Engineer: The starting design is a 63-residue minibinder against desulfoferrodoxin from Eubacteriales.

Target: MNFYAVSPHSEVVTFLNNFGTPISSCGRRMRPLASGSGGGSPEVHVPILSINGNEVTVHVGTQPHPMLSVHYIQWIVLECANSRQCRFLVPGQEPKATFLLTDGDQVEAAYAYCNIHGFWASQR

Starting binder: QKEYVLFLLFNKSKIKKIKKGKRYRFFYRDGDDIYAYYIDIDSSGEIRIDKTDATEEELERDR

Predicted structure:
Amino acid sequence: MNFYAVSPHSEVVTFLNNFGTPISSCGRRMRPLASGSGGGSPEVHVPILSINGNEVTVHVGTQPHPMLSVHYIQWIVLECANSRQCRFLVPGQEPKATFLLTDGDQVEAAYAYCNIHGFWASQR
Amino acid sequence: QKEYVLFLLFNKSKIKKIKKGKRYRFFYRDGDDIYAYYIDIDSSGEIRIDKTDATEEELERDR
């Protein structure tokens, strides 16, 4: 799936039912976000998945990302073959989210968004 | 035929089903700032999402 914005730190949208039509915001084309284009270190930003049965835990980074009011992970999205799930986070929470899969679903990717360093995607 | 389902990650829990011929408006508060967002589909089939500053009075009047 693609996440669209005018810049790495602007409003983010995604399509749930289409592979996209052109989108603009205030006369500027919104483009697919690239992982890491907003800066920062992969060690604290790249989502890491742990799968245990139907339970998927996404940790943001191999080193825990800060969760401070001025610097935190705003959301985590899990993309699966048959579903898309989103967890919105607030400062003070751990930089992770746990998701449940329905039978027959499969994890494809995880995504995270830092208010300072923008969009990040899991590898593979 | 020209319906899109958008998930607006900046305004959590907002999923918008939009179609050509309609103009959608919603307000979003970010601390002390209030914004009005407008969504439509133009004549070329492009989705437009326009953001403007808004006031507390405008937000209250919409409710």

How does it sit?

Analyst: Every structure and change in binding here is computed, not measured. Binder strand 1 pairs backbones with target V12, T14 and L16, while binder strand 5 runs along the target loop from T21 to C26. Binder E46 and K51 form salt bridges with target R29 and E11, respectively.

Engineer: Binder D50, in strand 5, hydrogen-bonds to target C26's backbone. Does D50I bind better or worse than the current lead, the starting design?

Analyst: Neither, the prediction is about the same, so the lead stays. Isoleucine only grazes C26, but binder I49 trades its backbone bond to target S25 for one to C26, which may compensate.

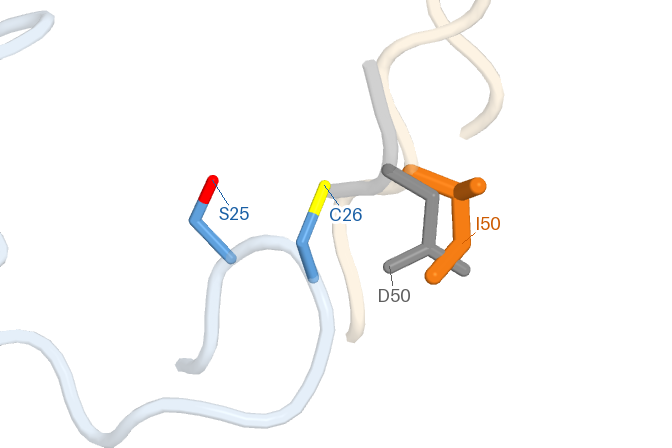
D50I beside target S25 and C26, with the old side chain gray, the new one orange and target residues blue. Throughout, dashed lines are the polar contacts of just the one model drawn; only those that persist from model to model count as bonds in the text.

Engineer: Binder loop residue K12 rests against target F88. In what direction, if any, would K12L move binding?

Analyst: Sharply downward, as predicted. Leucine hardly reaches F88, and binder F7 loses that contact too. Lysine's long, flexible chain may suit this spot better.

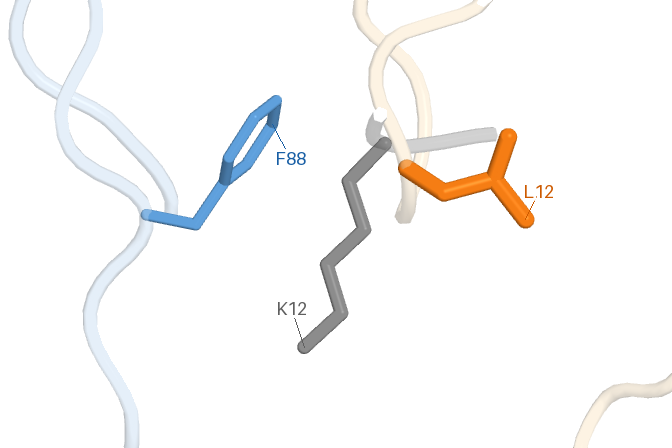
K12L with target F88.

Engineer: In that loop, binder F10 touches target E11 and V13. Up, down or flat after F10A with K12N?

Analyst: Down, in the prediction. Alanine only brushes target Q74 and F88, and asparagine finds no lasting partner. Either shortened side chain could be responsible.

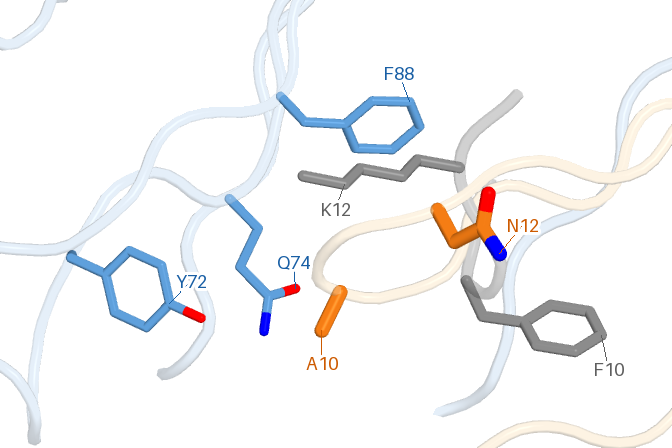
F10A and K12N near target Y72, Q74 and F88, with the old binder laid onto the new pose.

Engineer: Binder I15, in strand 2, touches target L16, and Y37, in strand 4, hydrogen-bonds to target E11. Is I15E with Y37F better or worse?

Analyst: Far worse by prediction, with no reliable binding pose. A charge beside leucine or the missing tyrosine hydroxyl could each do harm.

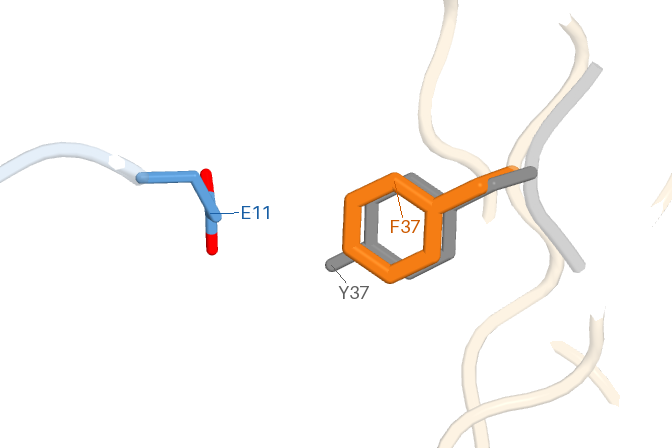
Y37F with target E11.

Engineer: Binder F7, in strand 1, lies against target T14, L16, C86 and F88. Which way does F7S go when combined with K12F, at the lysine beside F88?

Analyst: Predicted binding falls steeply, and the binder's placement becomes uncertain. Serine probably leaves a hydrophobic patch uncovered, though replacing the lysine may also cost.

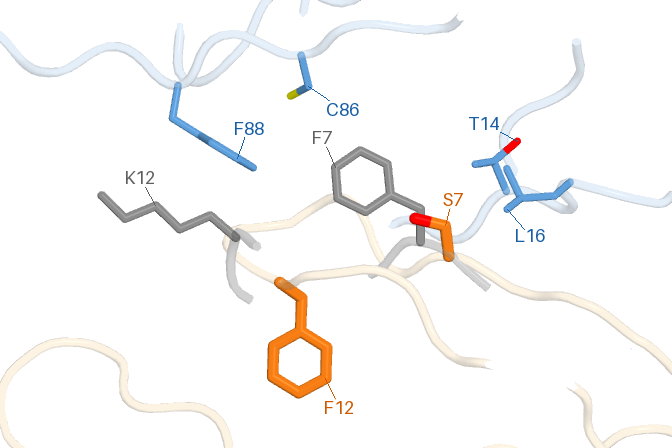
F7S and K12F with target T14, L16, C86 and F88.

Engineer: Binder loop residue E3 bonds to target N17 through its backbone. L9, in strand 1, nestles among target F3, V12, V13, T14 and W75. Up, down or flat for E3N with L9Y?

Analyst: Far down in the model, without a dependable pose. Tyrosine may be too large and polar for leucine's site, but this variant can't separate the substitutions.

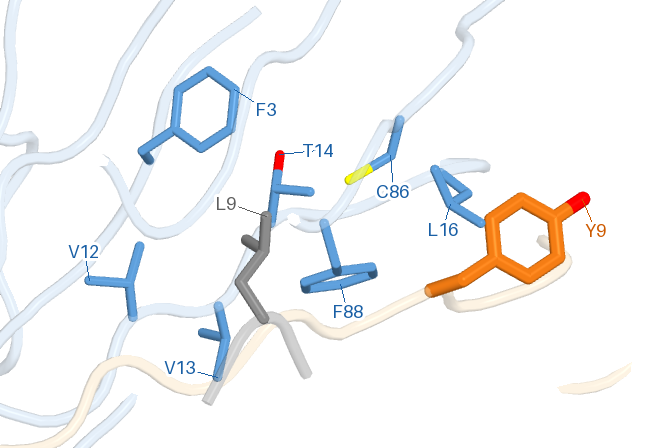
L9Y laid onto the earlier design's pose, near target F3, V12, V13, T14 and F88.

Engineer: Is E3L alone, at that same N17 contact, better or worse?

Analyst: Worse; predicted binding drops. The backbone bond survives and binder I49 gains target V6, while binder F7 loses target F88. The local contacts don't explain the drop.

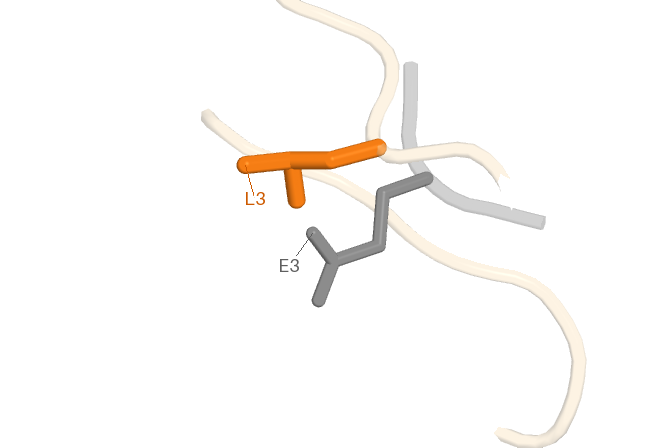
E3L, with no target residue close enough to draw.

Engineer: Binder S13, in strand 2, just skims target F88. In what direction would S13K move binding?

Analyst: It is predicted to stay put. Lysine reaches F88 properly, but the extra contact apparently adds little, and the starting design remains the lead.

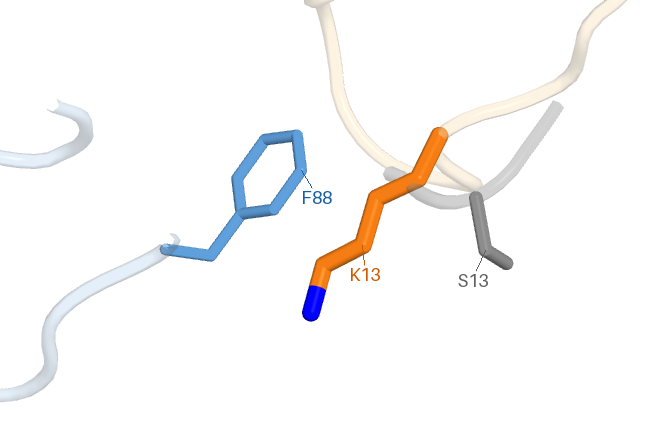
S13K with target F88.

Engineer: In binder strand 5, I49 touches target I23 and makes backbone bonds to S24 and S25, while K51 pairs with target E11. Up, down or flat after I49R with K51R?

Analyst: Well down, by prediction, and no pose is trustworthy. Position 51 keeps its charge, so I suspect the arginine facing hydrophobic I23, although neither change is isolated.

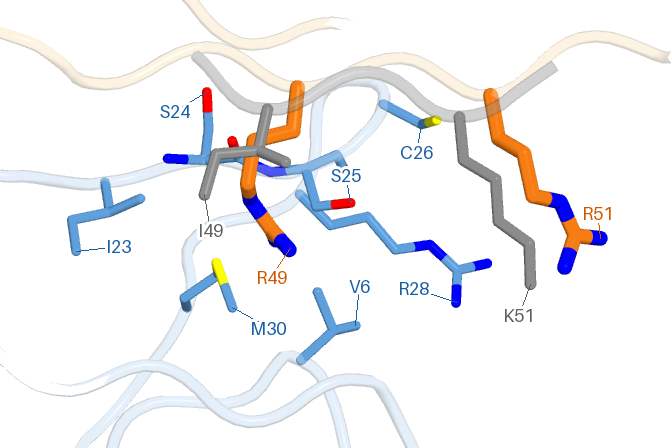
I49R and K51R laid onto the earlier design's pose, near target V6, I23, S24, S25, C26 and R28.

Engineer: Back at binder E3, with its backbone bond to target N17, is E3H better or worse?

Analyst: Worse, as modelled. Histidine leans on target T21 and the N17 bond goes. Binder V5, F7 and F10 each lose a contact, suggesting a small shift along strand 1.

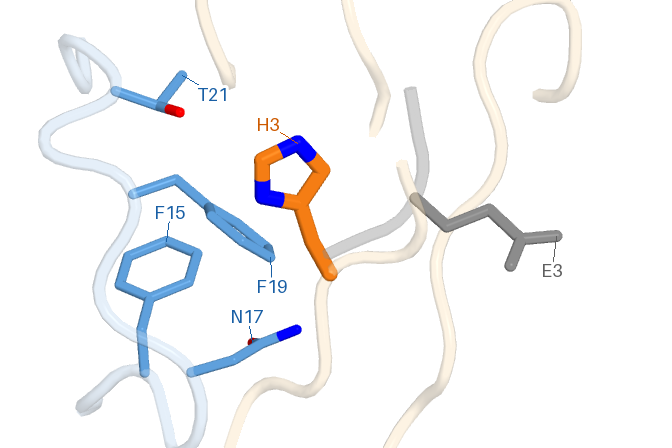
E3H with target F15, N17, F19 and T21.

Engineer: Binder loop residue K2 has no regular partner, and F7 covers target T14, L16, C86 and F88. Which way does K2R with F7W move binding?

Analyst: Upward, in the prediction, and this becomes the current lead. Arginine lies against target F19. Tryptophan keeps the backbone bond to T14 and touches target M1, V77 and R84 as well as T14, L16 and C86, though no longer F88. The larger ring plausibly fills the patch better, but arginine against an aromatic ring can help too, so the credit stays with the pair.

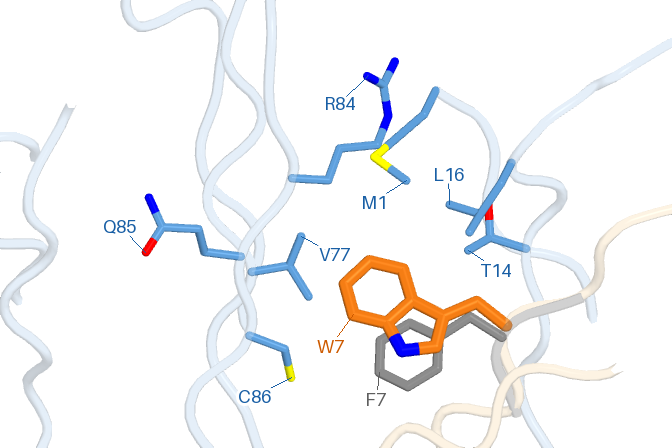
F7W with target M1, T14, L16, V77, R84, Q85 and C86.

Engineer: Binder G45, in strand 5, makes slight contact with target T21. Up, down or flat after G45N?

Analyst: Up, by prediction, so the current lead now carries K2R, F7W and G45N. Asparagine only brushes target T21 and P22. Elsewhere, binder W7 gains target Q85, L9 gains F88, and F10 trades V13 for V12, while binder S13 leaves F88. The benefit may be an indirect resettling, as asparagine's own contacts explain little.

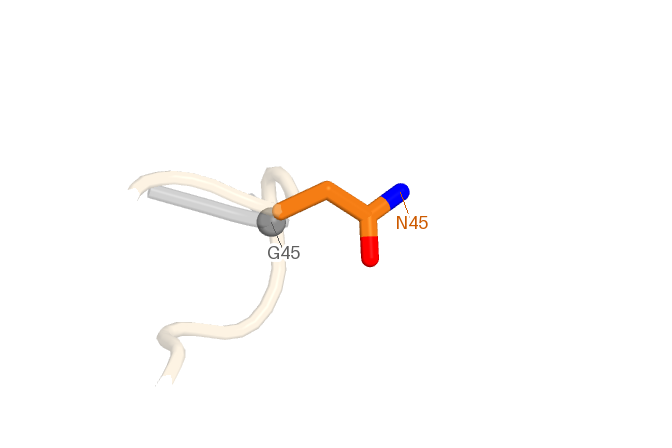
G45N, with no target residue close enough to draw.

Engineer: Binder F10 now touches target E11 and V12. Is F10A alone better or worse?

Analyst: Worse; computed binding falls. Alanine keeps only E11, and binder L8, L9 and Y28 lose target V13, F88 and E11, respectively. The ring seems to support its neighbors' packing.

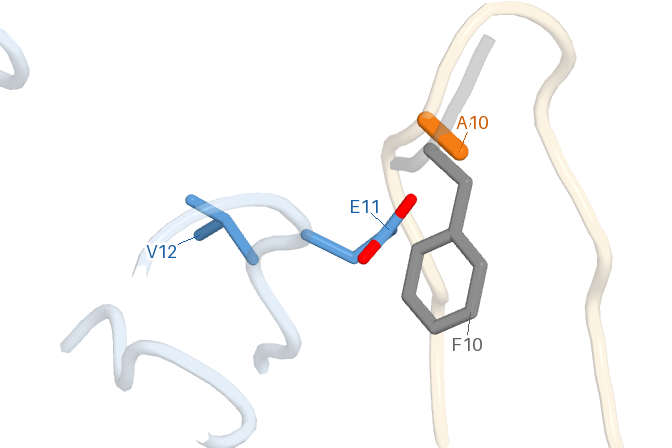
F10A with target E11 and V12.

Engineer: Binder loop residue S44 has no lasting target contact. In what direction would S44N move binding?

Analyst: No direction; the prediction holds level and the lead stands. Asparagine finds no partner either. Binder E46 loses target S24 and binder F10 loses target V12, at no evident cost.

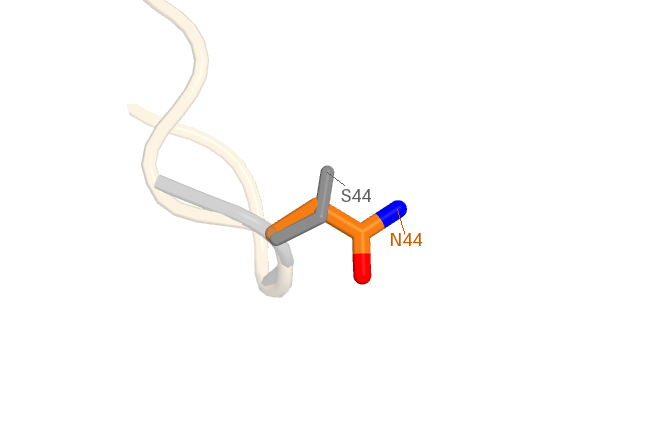
S44N, with no target residue close enough to draw.

Engineer: Binder K51 touches target S7 and forms the salt bridge with E11. Up, down or flat after K51Y?

Analyst: Down, in the model. Tyrosine spreads over target V6, S7, P8 and C26, but the salt bridge disappears, as does binder Y37's hydrogen bond to E11. Broader packing apparently can't replace those polar partners.

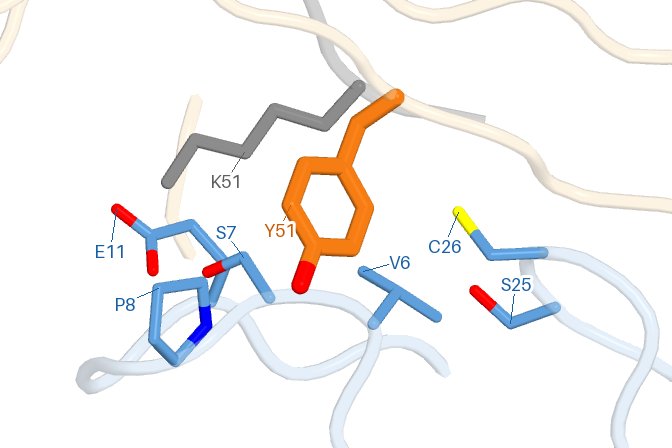
K51Y with target V6, S7, P8, E11, S25 and C26.

Engineer: Binder L8, in strand 1, sits against target V13. Is L8F better or worse?

Analyst: Neither, it's predicted to be about equal, so leucine stays. Phenylalanine touches the same valine, suggesting either hydrophobic side chain serves.

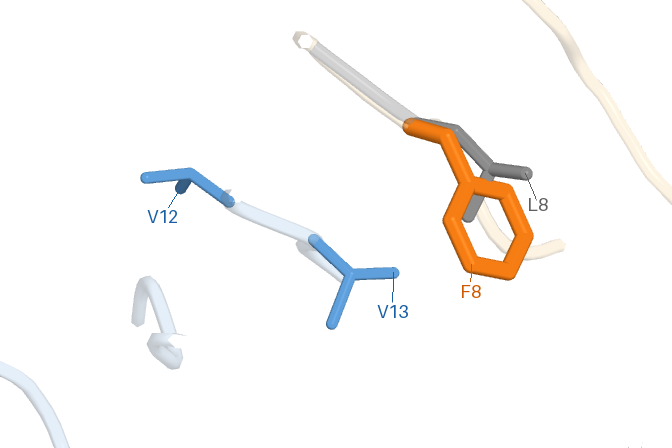
L8F with target V12 and V13.

Engineer: Binder E3 still makes its backbone bond to target N17. Which way does E3Q move binding?

Analyst: Steeply downward, by prediction. The bond remains and contacts shuffle around binder L9 and F10, which hardly explains so large a drop. Every replacement for E3 removes its negative charge, so that charge may matter.

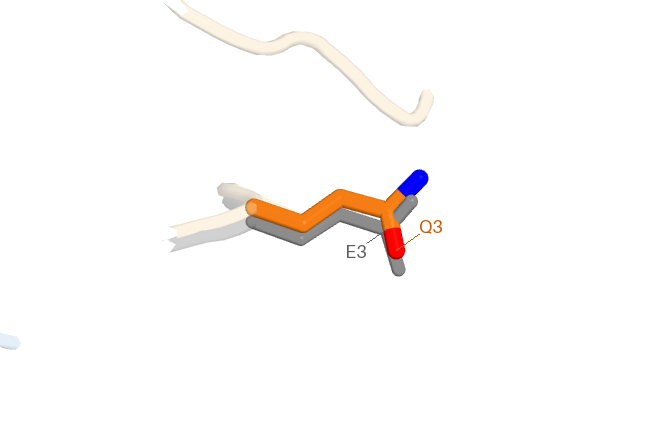
E3Q, with no target residue close enough to draw.

Engineer: Binder Y4, in strand 1, touches target F19 and hydrogen-bonds to T21. Binder Y37 touches target V6 and hydrogen-bonds to E11. Up, down or flat after Y4M with Y37Q?

Analyst: Far down, as computed. Methionine contacts target N18 and T21 without the hydrogen bond, glutamine has no stable partner, and binder R2 leaves target F19. Losing either tyrosine could account for it.

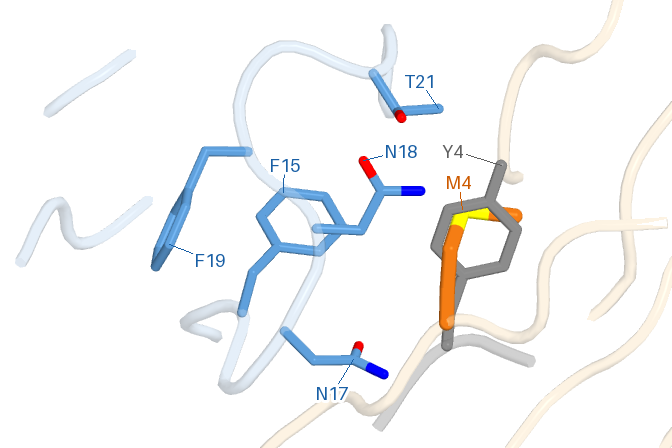
Y4M with target F15, N17, N18, F19 and T21.

Engineer: F10L changes the binder ring beside target E11 and V12, and S44N the loop serine with no partner. Together, better or worse?

Analyst: Worse; predicted binding drops. Leucine keeps E11 but misses V12, and asparagine stays uninvolved. Since S44N alone is neutral, F10L is the likelier cause.

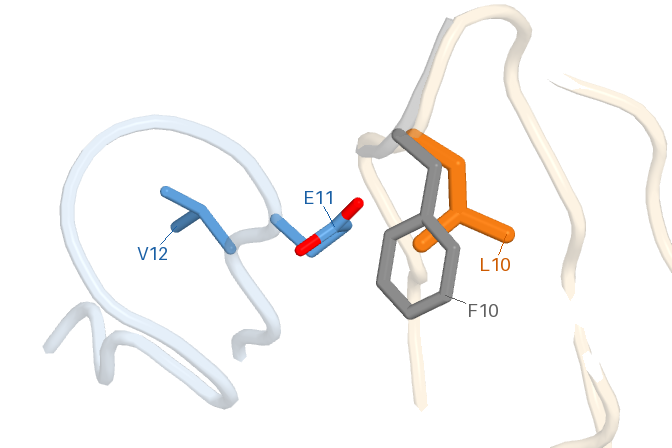
F10L with target E11 and V12.

Engineer: Which design comes out best?

Analyst: The one carrying K2R, F7W and G45N. It is predicted to bind far better than the start, with a confidently modelled interface.

Final binder: QREYVLWLLFNKSKIKKIKKGKRYRFFYRDGDDIYAYYIDIDSSNEIRIDKTDATEEELERDR

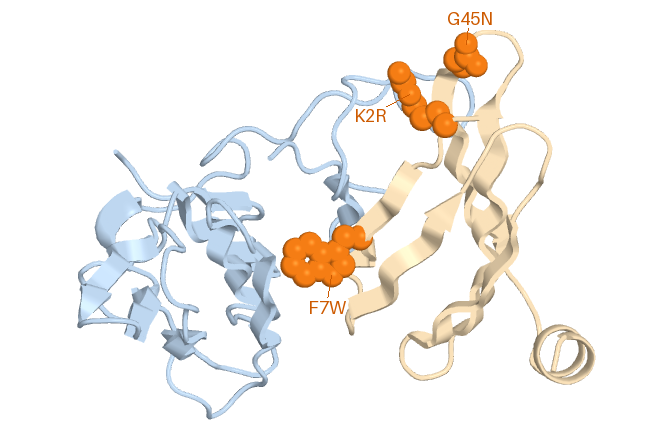
The whole final complex, with the target pale blue, the binder pale orange and side chains that differ from the start as orange spheres.

Engineer: What does this target want from a binder?

Analyst: The predictions favor two strands anchored by backbone bonds, one along target V12 to L16 and one along the loop around target S24. On the first, they favor tryptophan at binder position 7, together with arginine at 2 against target F19, and phenylalanine just beyond the strand at 10. Binder L9 fills a hydrophobic site by target F3, V12 and W75. On the second, binder I47 and I49 cover target I23, E46 pairs with target R29, and asparagine beats glycine at 45.

Target E11 appears to want polar partners, binder K51 and Y37. The predictions also favor keeping binder E3 and K12, despite their modest contacts. Binder Y4, L9, I15, Y37 and I49 look worth keeping, though they change only in paired substitutions. Positions 8, 13, 44 and 50 tolerate the replacements tried. The changes to avoid are shrinking F10, removing the charge at 3 or 12, and trading K51's salt bridge for more packing.